The target is a STAS/SEC14 domain-containing protein from Robertkochia.

Target sequence: MIKRIVLDFGTLEFHGNVAIGIINEGIDLTQEQESEIFSFCQQQFGDENFAYISHRINSYSFNPFMHKEVANLQDGLQAYAVVAKTPAQRLSFAIEKLFFKKPCGFFLSMEDALEWSRQHLKTRSNIQAFRRSK

Starting minibinder sequence: MEEDEVDELKDKVLETMERELKRMIKAIYKEMKESGGSEEEFARAANKVQKKFEKAADEAFKIIEEEAEKRRKKEEEQ

Backbone model:
């Protein structure tokens, strides 16, 4: 079952242990709004590990410094993906990555982002068992 | 021009631009730390550089696409 949350600045959808966010056109995303997004992720996943995908189909702005105070502090967040298409968005991600301490990646398609995110969730939750069982 | 060749050229251009942009942002960050500057001053300087690179990347892609189209038309006429 896919749960969907509508915020006044965007939407969140939960696909298993992956949260997919879309920010509305023209938003200047604040640290408080990023905190609200991950607050809903915390409510949804509790102590479980999760991944977040930013699906950037709309034009919006944010200060990547806020990841130091929000995304990096989310204990359950194991992977962060961006799905976007323009060269400007790819360069924006290159800078954004400098502020992340967690695995992050840029993708042209949601399918690739989902596969990558799910792979990282498996690796993180089974690293010790996987290494010993081989 | 083949679509694979166009995509490869776009990737090479972006990789170069990413590398240079990262280098400049790291240099700005280092200067801020050494001078005792604020996070706001760093963000302002970094944003100016980032916006210039984003504009340049969009323009570079337009040029690549225009050149590829011109070559396609020339090949069709031959």
């Amino acid at each position: 079952m896919i749960k969907r949350i509508v915020l006044d600045f965007g939407t969140l959808e939960f696909h298993g242990n992956v949260a997919i966010g879309i920010i509305n056109e023209g938003i200047d995303l604040t640290q408080e709004q990023e905190s609200e997004i991950f607050s809903f992720c915390q409510q949804q996943f509790g102590d479980e590990n999760f991944a977040y995908i930013s699906h950037r189909i709309n034009s919006y702005s944010f200060n990547p410094f806020m990841h130091k105070e929000v995304a990096n502090l989310q204990d359950g967040l194991q992977a962060y993906a961006v799905v976007a298409k323009t060269p400007a968005q790819r360069l924006s991600f290159a800078i954004e990555k400098l502020f992340f301490k967690k695995p992050c990646g840029f993708f042209l398609s949601m399918e690739d982002a989902l596969e990558w995110s799910r792979q990282h969730l498996k690796t993180r939750s089974n690293i010790q068992a996987f290494r010993r069982s081989k | 021009m083949e679509e694979d060749e166009v995509d490869e050229l776009k990737d090479k251009v972006l990789e170069t631009m990413e590398r240079e942009l990262k280098r400049m942002i790291k240099a700005i960050y280092k200067e801020m730390k050494e001078s005792g500057g604020s996070e706001e001053e760093f963000a302002r300087a970094a944003n100016k550089v980032q916006k210039k690179f984003e504009k340049a990347a969009d323009e570079a892609f337009k040029i690549i696409e225009e050149e590829a189209e011109k070559r396609r038309k020339k090949e069709e006429e031959q």

All structures and binding effects described here are computed predictions, and none is an experimental measurement.

The binder mutation L21G is predicted to bind worse than the starting design. L21, in the binder's first helix, rests against target I95, and the glycine variant cannot be placed on the target reliably. Glycine removes a hydrophobic side chain and also tends to loosen helices, so either effect could be responsible. The starting design remains the parent.

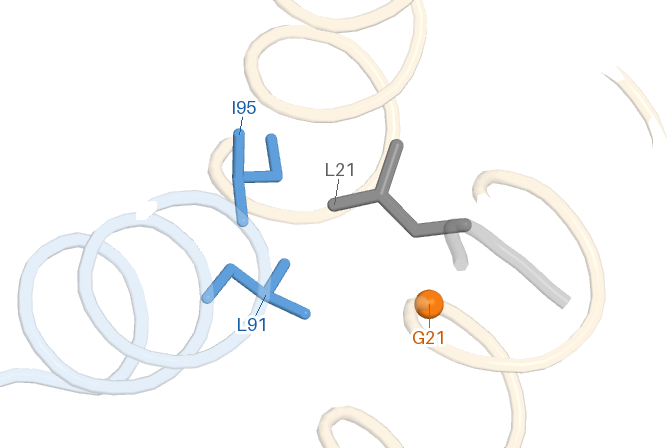
L21G beside target L91 and I95, with the old side chain in gray, the new residue in orange and the target's residues in blue. These views use one predicted model apiece and draw its polar contacts as dashes; the text follows the consensus of the predictions, so the two can differ.

With I25F, one turn along the same helix, predicted affinity decreases. Binder I25 only grazes target I95 and L98, and with phenylalanine there the binding mode becomes uncertain. A light contact need not mean spare room, and the rigid ring may be too large for the space. The mutation is dropped.

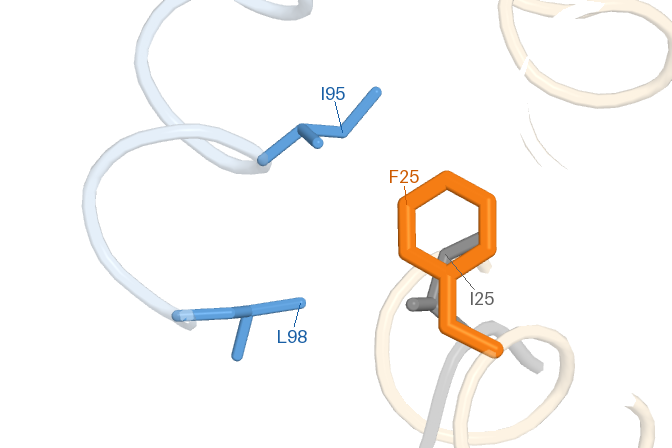
I25F with target I95 and L98.

The variant combining E18V and D58N has lower predicted affinity. In the parent, binder E18 forms a salt bridge with target R90 and lies against L91 and A94, while D58, in the second helix, brushes target P87 and A88. The variant has no dependable modelled complex. Valine cannot supply the salt bridge, which is a plausible cost, but this variant alone cannot separate the mutations. The parent is unchanged.

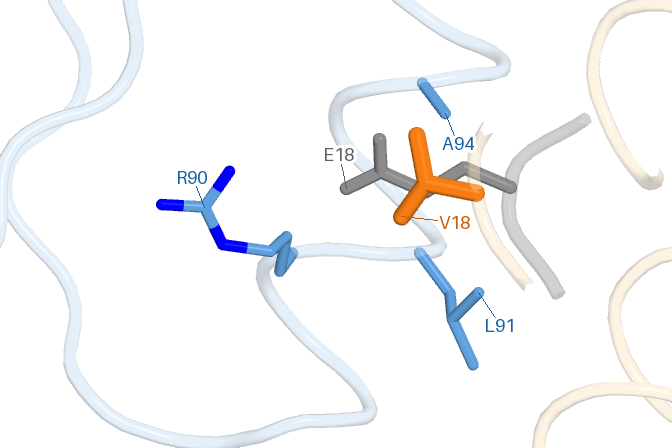
E18V with target R90, L91 and A94.

Together, L14E, Y29R and F42L are predicted to be damaging. Binder L14 normally sits against target P87, R90 and L91, and F42 against target F65 and F99, whereas Y29 has no consistent partner. The variant puts a charge into one largely nonpolar contact and shrinks another. Either could explain why its placement is uncertain, and none of the mutations is kept.

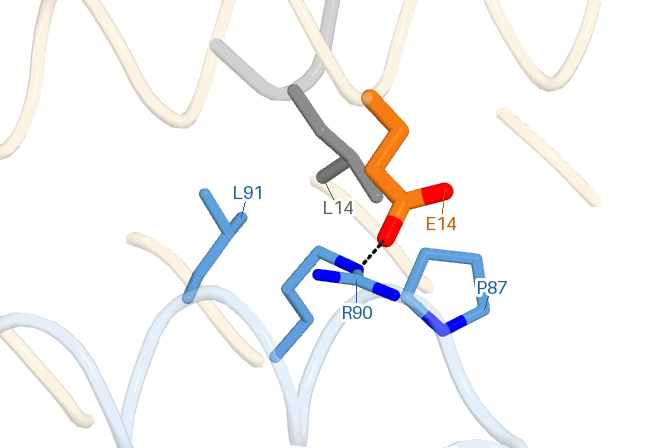
L14E with target P87, R90 and L91.

D58N on its own is predicted to bind better. The binder's aspartate skims target P87 and A88, and the asparagine just as lightly meets T86 and A88. Elsewhere, binder Q50 gains contact with target S92, while binder A57 and F61 lose theirs with target P87. A neutral amide may be easier to hold beside this uncharged patch, though the contacts offer no clear explanation. The result points to E18V as the liability in the earlier pair. The D58N variant becomes the parent.

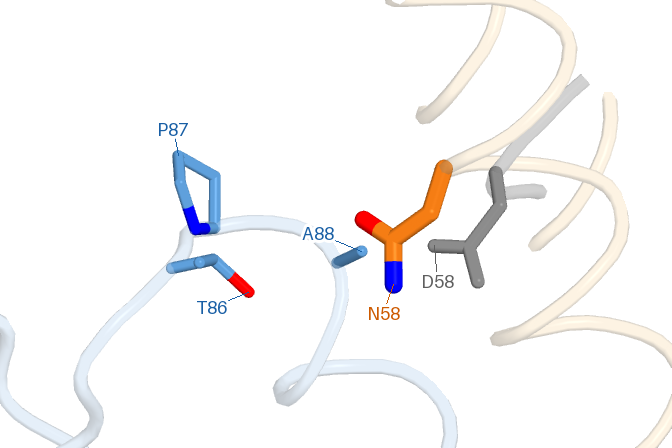
D58N with target T86, P87 and A88.

When N47D and F53W are made together, predicted affinity is much lower. Binder N47 hydrogen-bonds to the backbone of target F62 and touches P64, while F53 makes only glancing contact with target L91. No trustworthy arrangement emerges for the variant. Aspartate lacks asparagine's side-chain hydrogen-bond donor, and tryptophan may crowd its surroundings, but their shares of the loss are unknown. Both are discarded.

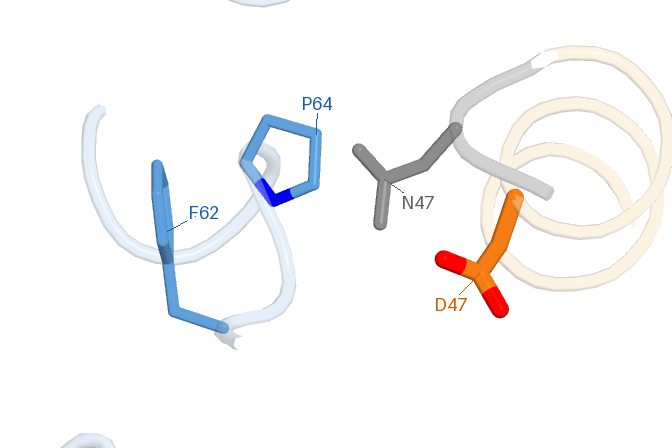
N47D with target F62 and P64.

A43L is predicted to bind worse. Binder A43 fits against the rings of target F65 and F99, and the leucine variant has no well-defined position on the target. Leucine suits aromatic neighbors chemically, so the difficulty is more likely a lack of room in the way this particular parent sits. The parent keeps its alanine.

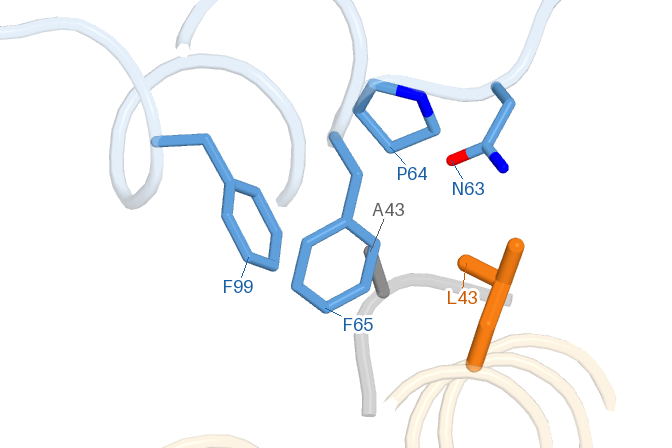
A43L with target N63, P64, F65 and F99.

Predicted affinity also falls for A46V. Binder A46 lies against target I95, and valine leaves the structure of the complex in doubt. Its branched side chain may hold the two surfaces apart, and it is less favorable in a helix than alanine. The mutation is not retained.

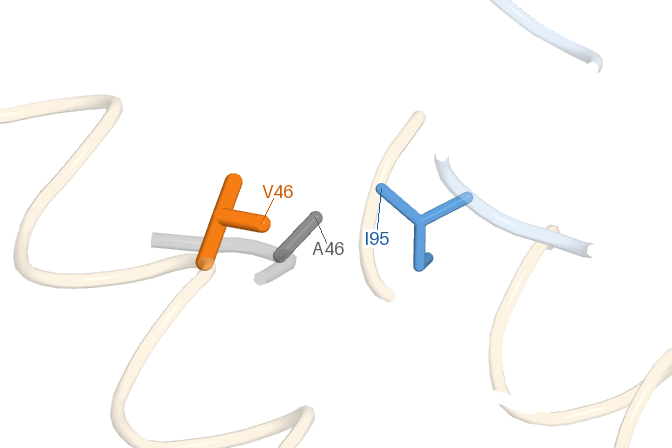
A46V with target I95.

With D11E, A43L and E54V combined, predicted affinity increases. Binder D11 has no stable contact in the current parent, but the longer glutamate reaches target R90 and forms a salt bridge. At binder position 43, leucine contacts target P64 and F65, where alanine contacted F65 and F99. Binder E54 touched target A88 and Q89 and hydrogen-bonded to S92, and valine replaces this with nonpolar contact to A88 and L91.

The rest of the interface adjusts too. Binder I25 and K26 settle against target L98, and binder Y29 hydrogen-bonds to target K68, while binder L14 loses target L91 and binder Q50 loses its packing against target S92. Since A43L alone is predicted to be damaging, its companions may either make room for it or outweigh its cost. No single mutation can take the credit, and all three pass into the new parent.

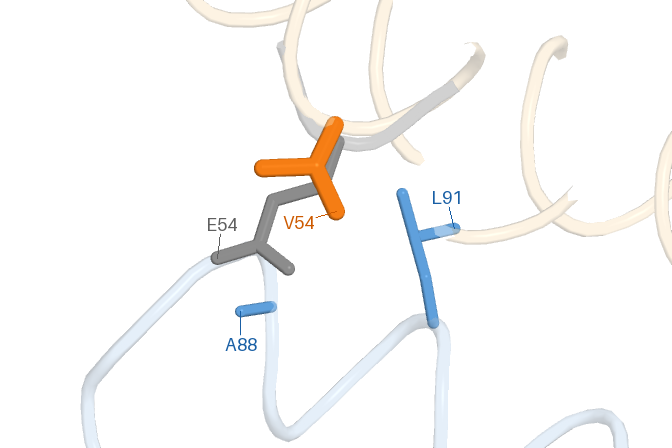
E54V with target A88 and L91, shown with the old binder superimposed on the new pose.

Q50H is predicted to be tolerated, with affinity about the same. Binder Q50 hydrogen-bonds to the backbone of target A88 and to S92 while lying against L91 and I95. Histidine keeps these partners, bonding to the backbones of both A88 and S92. Binder E18 and L21 gain contact with target A94 and I95, respectively, and binder V54 loses target L91. Both side chains seem able to combine hydrogen bonding with nonpolar contact. With no clear gain, Q50 stays.

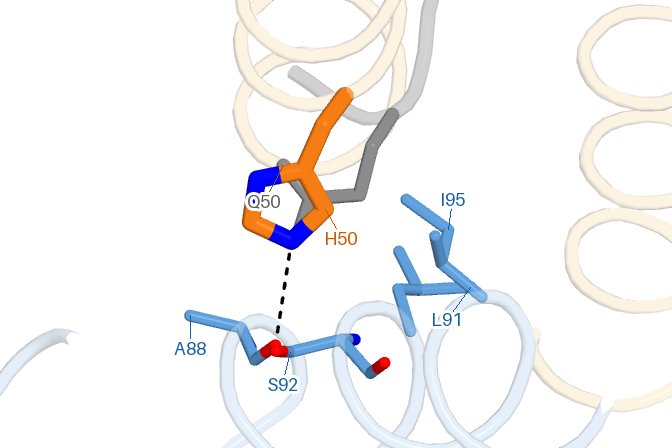
Q50H with target A88, L91, S92 and I95.

For K22V, predicted affinity is higher. Binder K22 reached target A94 and L98 in the starting design but has no lasting contact in this parent. Valine rests against both, and neighboring binder L21 regains target I95. A compact hydrophobic side chain probably suits this nonpolar stretch of target helix better than a flexible, charged one. K22V is carried forward.

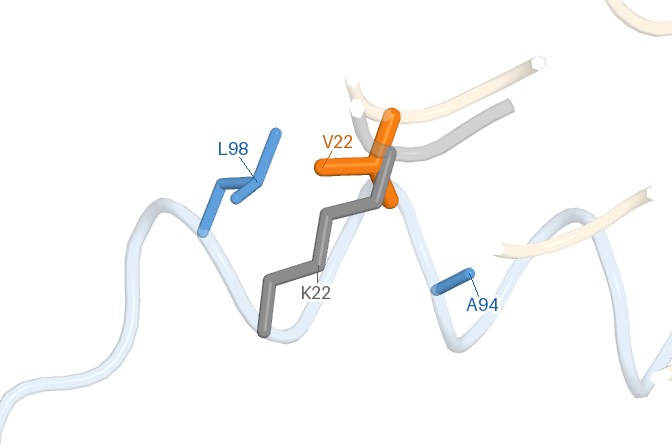
K22V with target A94 and L98.

The pairing of L21W with E39M is predicted to bind far worse. Tryptophan keeps binder L21's contacts with target L91 and I95 and adds a hydrogen bond to the L91 backbone. Methionine keeps binder E39's contact with target F65 and also reaches F99. However, binder L14 loses target R90, V22 loses target A94, and Y29 loses target F65. These losses all fall along the first helix, suggesting that the bulky tryptophan displaces it, although E39M may contribute. New contacts at the mutated sites can come at the expense of the wider fit, and the pair is rejected.

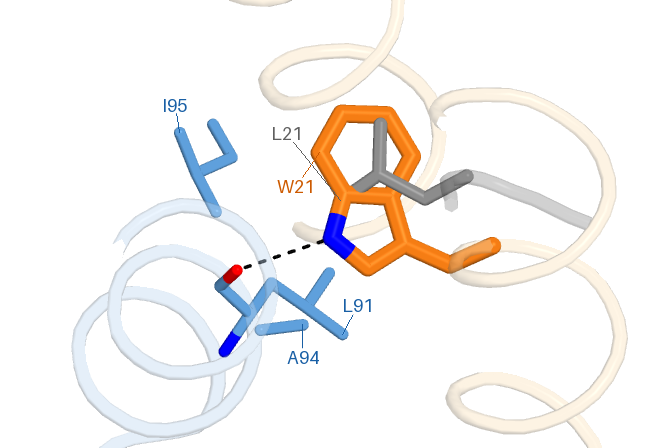
L21W with target L91, A94 and I95.

F61L leaves predicted affinity essentially unchanged. Leucine meets target P87 just as the binder's phenylalanine does, so an aromatic ring appears unnecessary here. Binder Q50 shifts toward target S92, giving up its contact with L91 and its hydrogen bond to the A88 backbone. The parent retains F61.

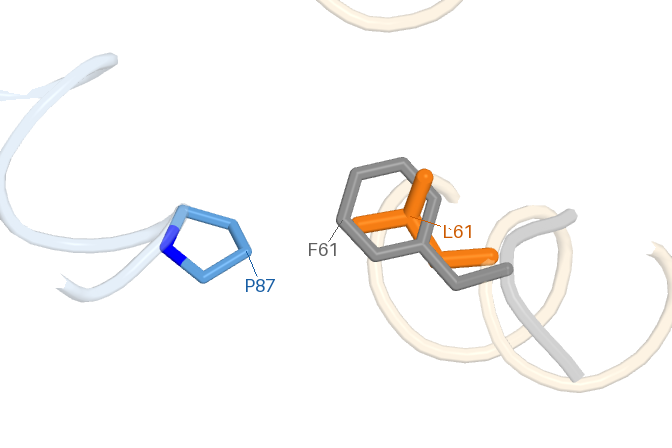
F61L with target P87.

With E18R, predicted affinity drops sharply. Binder E18 lies along target R90 and forms a salt bridge with it, whereas arginine touches only target A94. The mutation removes an attraction and brings a positive charge near another, which probably accounts for the loss. Taken with the earlier E18V variant, it argues for an acidic side chain here, and E18 stays.

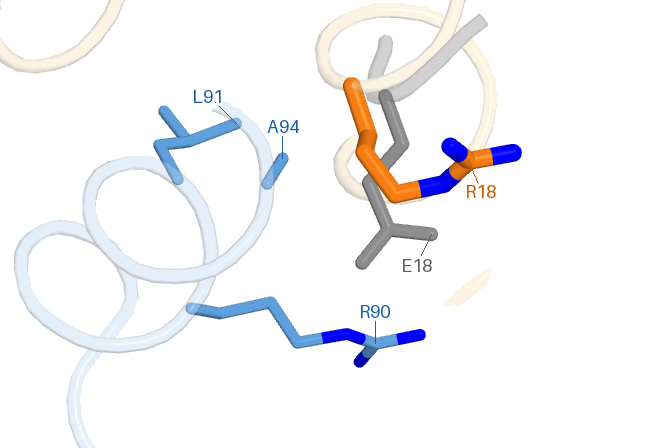
E18R with target R90, L91 and A94.

L14E together with K26Y is predicted to be severely damaging. In the parent, binder L14 covers target P87 and R90, and K26 leans on target L98. The variant cannot be positioned with any certainty. Glutamate might look like a partner for R90, but it would sacrifice nonpolar contact and add a charge between the binder's E11 and E18. Both variants containing L14E lose predicted affinity, which makes it suspect, though neither isolates it. The parent stands.

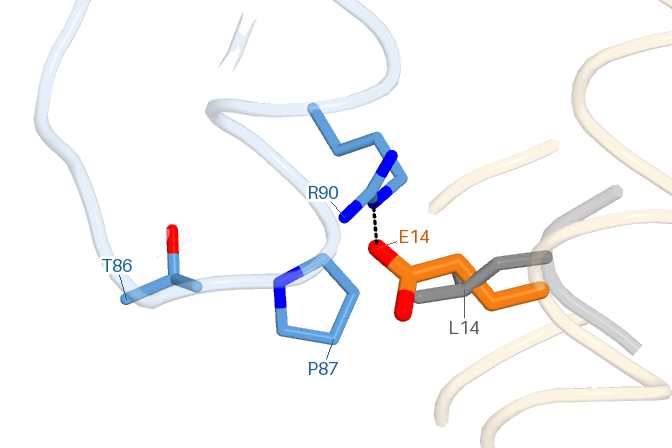
L14E with target T86, P87 and R90.

The variant carrying E11Q, K26A and L43M is predicted to bind worse. Binder Q11 replaces the salt bridge to target R90 with a hydrogen bond and touches target L108. Binder A26 scarcely reaches target L98, while M43 keeps target P64 and F65 and adds I95.

The first helix also changes partners. Binder E18 gains a salt bridge with target K97, binder L21 trades target I95 for A94, and binder Y29 takes over target L98 from binder I25. The lost charge at position 11 and the shorter side chain at 26 are plausible costs, but the effects cannot be separated. None of these mutations is adopted.

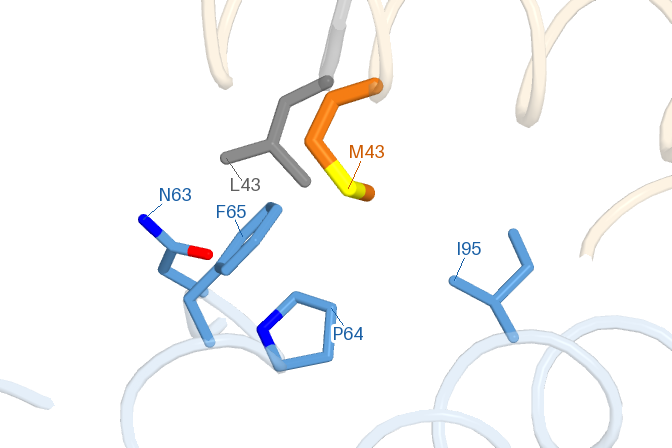
L43M with target N63, P64, F65 and I95.

Y29F and F61I together have little effect on predicted affinity. Binder Y29 touches target F65, but phenylalanine finds no regular partner, and isoleucine at binder position 61 keeps only a faint contact with target P87. Binder Q50 shifts as it does with F61L. The contacts made by Y29 and F61 thus appear to be secondary, and the parent is left as it is.

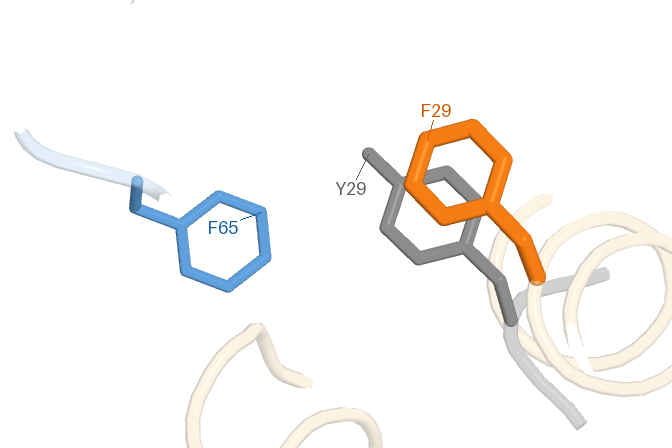
Y29F with target F65.

Combining I25V with E69R raises predicted affinity. The smaller valine keeps binder I25's contact with target I95 and gives up L98. Binder position 69 has no persistent target contact as either glutamate or arginine. A smaller residue at 25 may ease the fit, consistent with the predicted loss for I25F, while E69R could act through overall charge or helix stability. The contacts do not establish which matters, and both mutations join the parent.

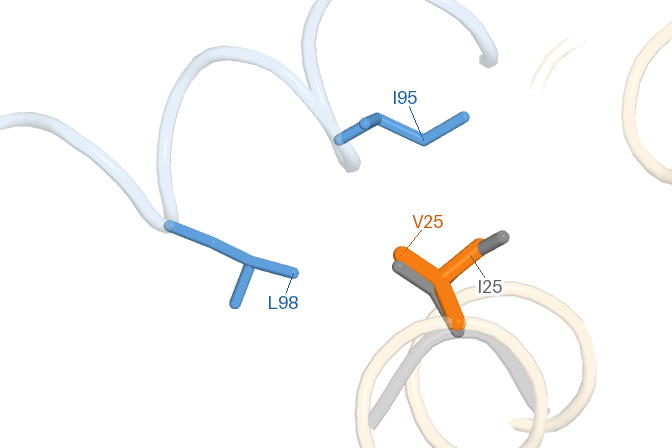
I25V with target I95 and L98.

E76P is predicted to be tolerated, with no appreciable change in affinity. Neither residue engages the target at this position near the binder's C-terminus, where a helix-breaking proline probably has little to disrupt. Binder E18 exchanges its packing against target R90 and L91 for A94, with no evident link to the distant mutation. E76P is not kept.

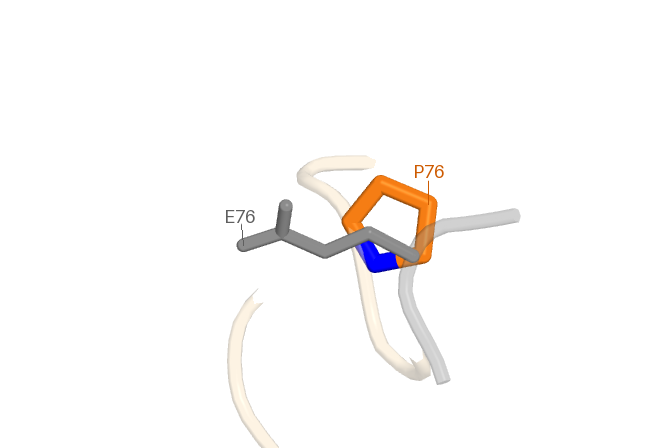
E76P, with no target residue close enough to be drawn.

The best design overall is therefore the parent produced by I25V and E69R. It carries D11E, K22V, I25V, A43L, E54V, D58N and E69R, has a confidently modelled interface, and is predicted to bind far better than the starting design.

Final minibinder sequence: MEEDEVDELKEKVLETMERELVRMVKAIYKEMKESGGSEEEFLRAANKVQKKFVKAANEAFKIIEEEARKRRKKEEEQ

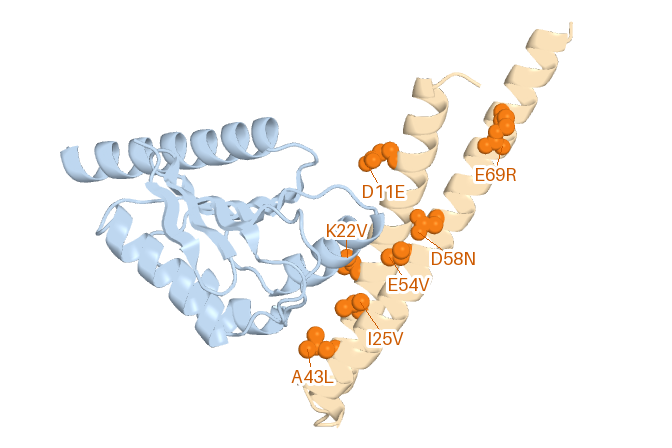
The whole final complex, with the target in pale blue, the binder in pale orange and the side chains that differ from the start as orange spheres.

The predictions favor a binder that covers the target's nonpolar surface at P87, A88, L91, A94, I95 and L98 and offers negative charge to target R90. On the binder's first helix, that means glutamate at 18, with the strongest support, and probably at 11. It also means modest aliphatic side chains: leucine at 14 and 21 and valine at 22 and 25, with K26 reaching target L98.

On the binder's second helix, F42 and L43 cover the target patch formed by P64, F65 and F99, although leucine at 43 is favored only in the company of D11E and E54V. Binder position 50 suits glutamine or histidine, which can hydrogen-bond to target A88 and S92 while touching L91 and I95. Beside target A88, the preferred design has binder V54 and N58 in place of acidic residues, and only D58N is supported in isolation. Binder positions 29, 61 and 76 accept the substitutions tried.

The predictions disfavor a positive charge at binder position 18, glycine at 21, phenylalanine at 25 and valine at 46. Evidence from combined mutations also advises caution with glutamate at 14, tryptophan at 21 and the N47D and F53W pair. Overall, they favor side chains that fit closely and preserve the charge pairing with target R90 over larger ones that add local contacts but disturb their neighbors.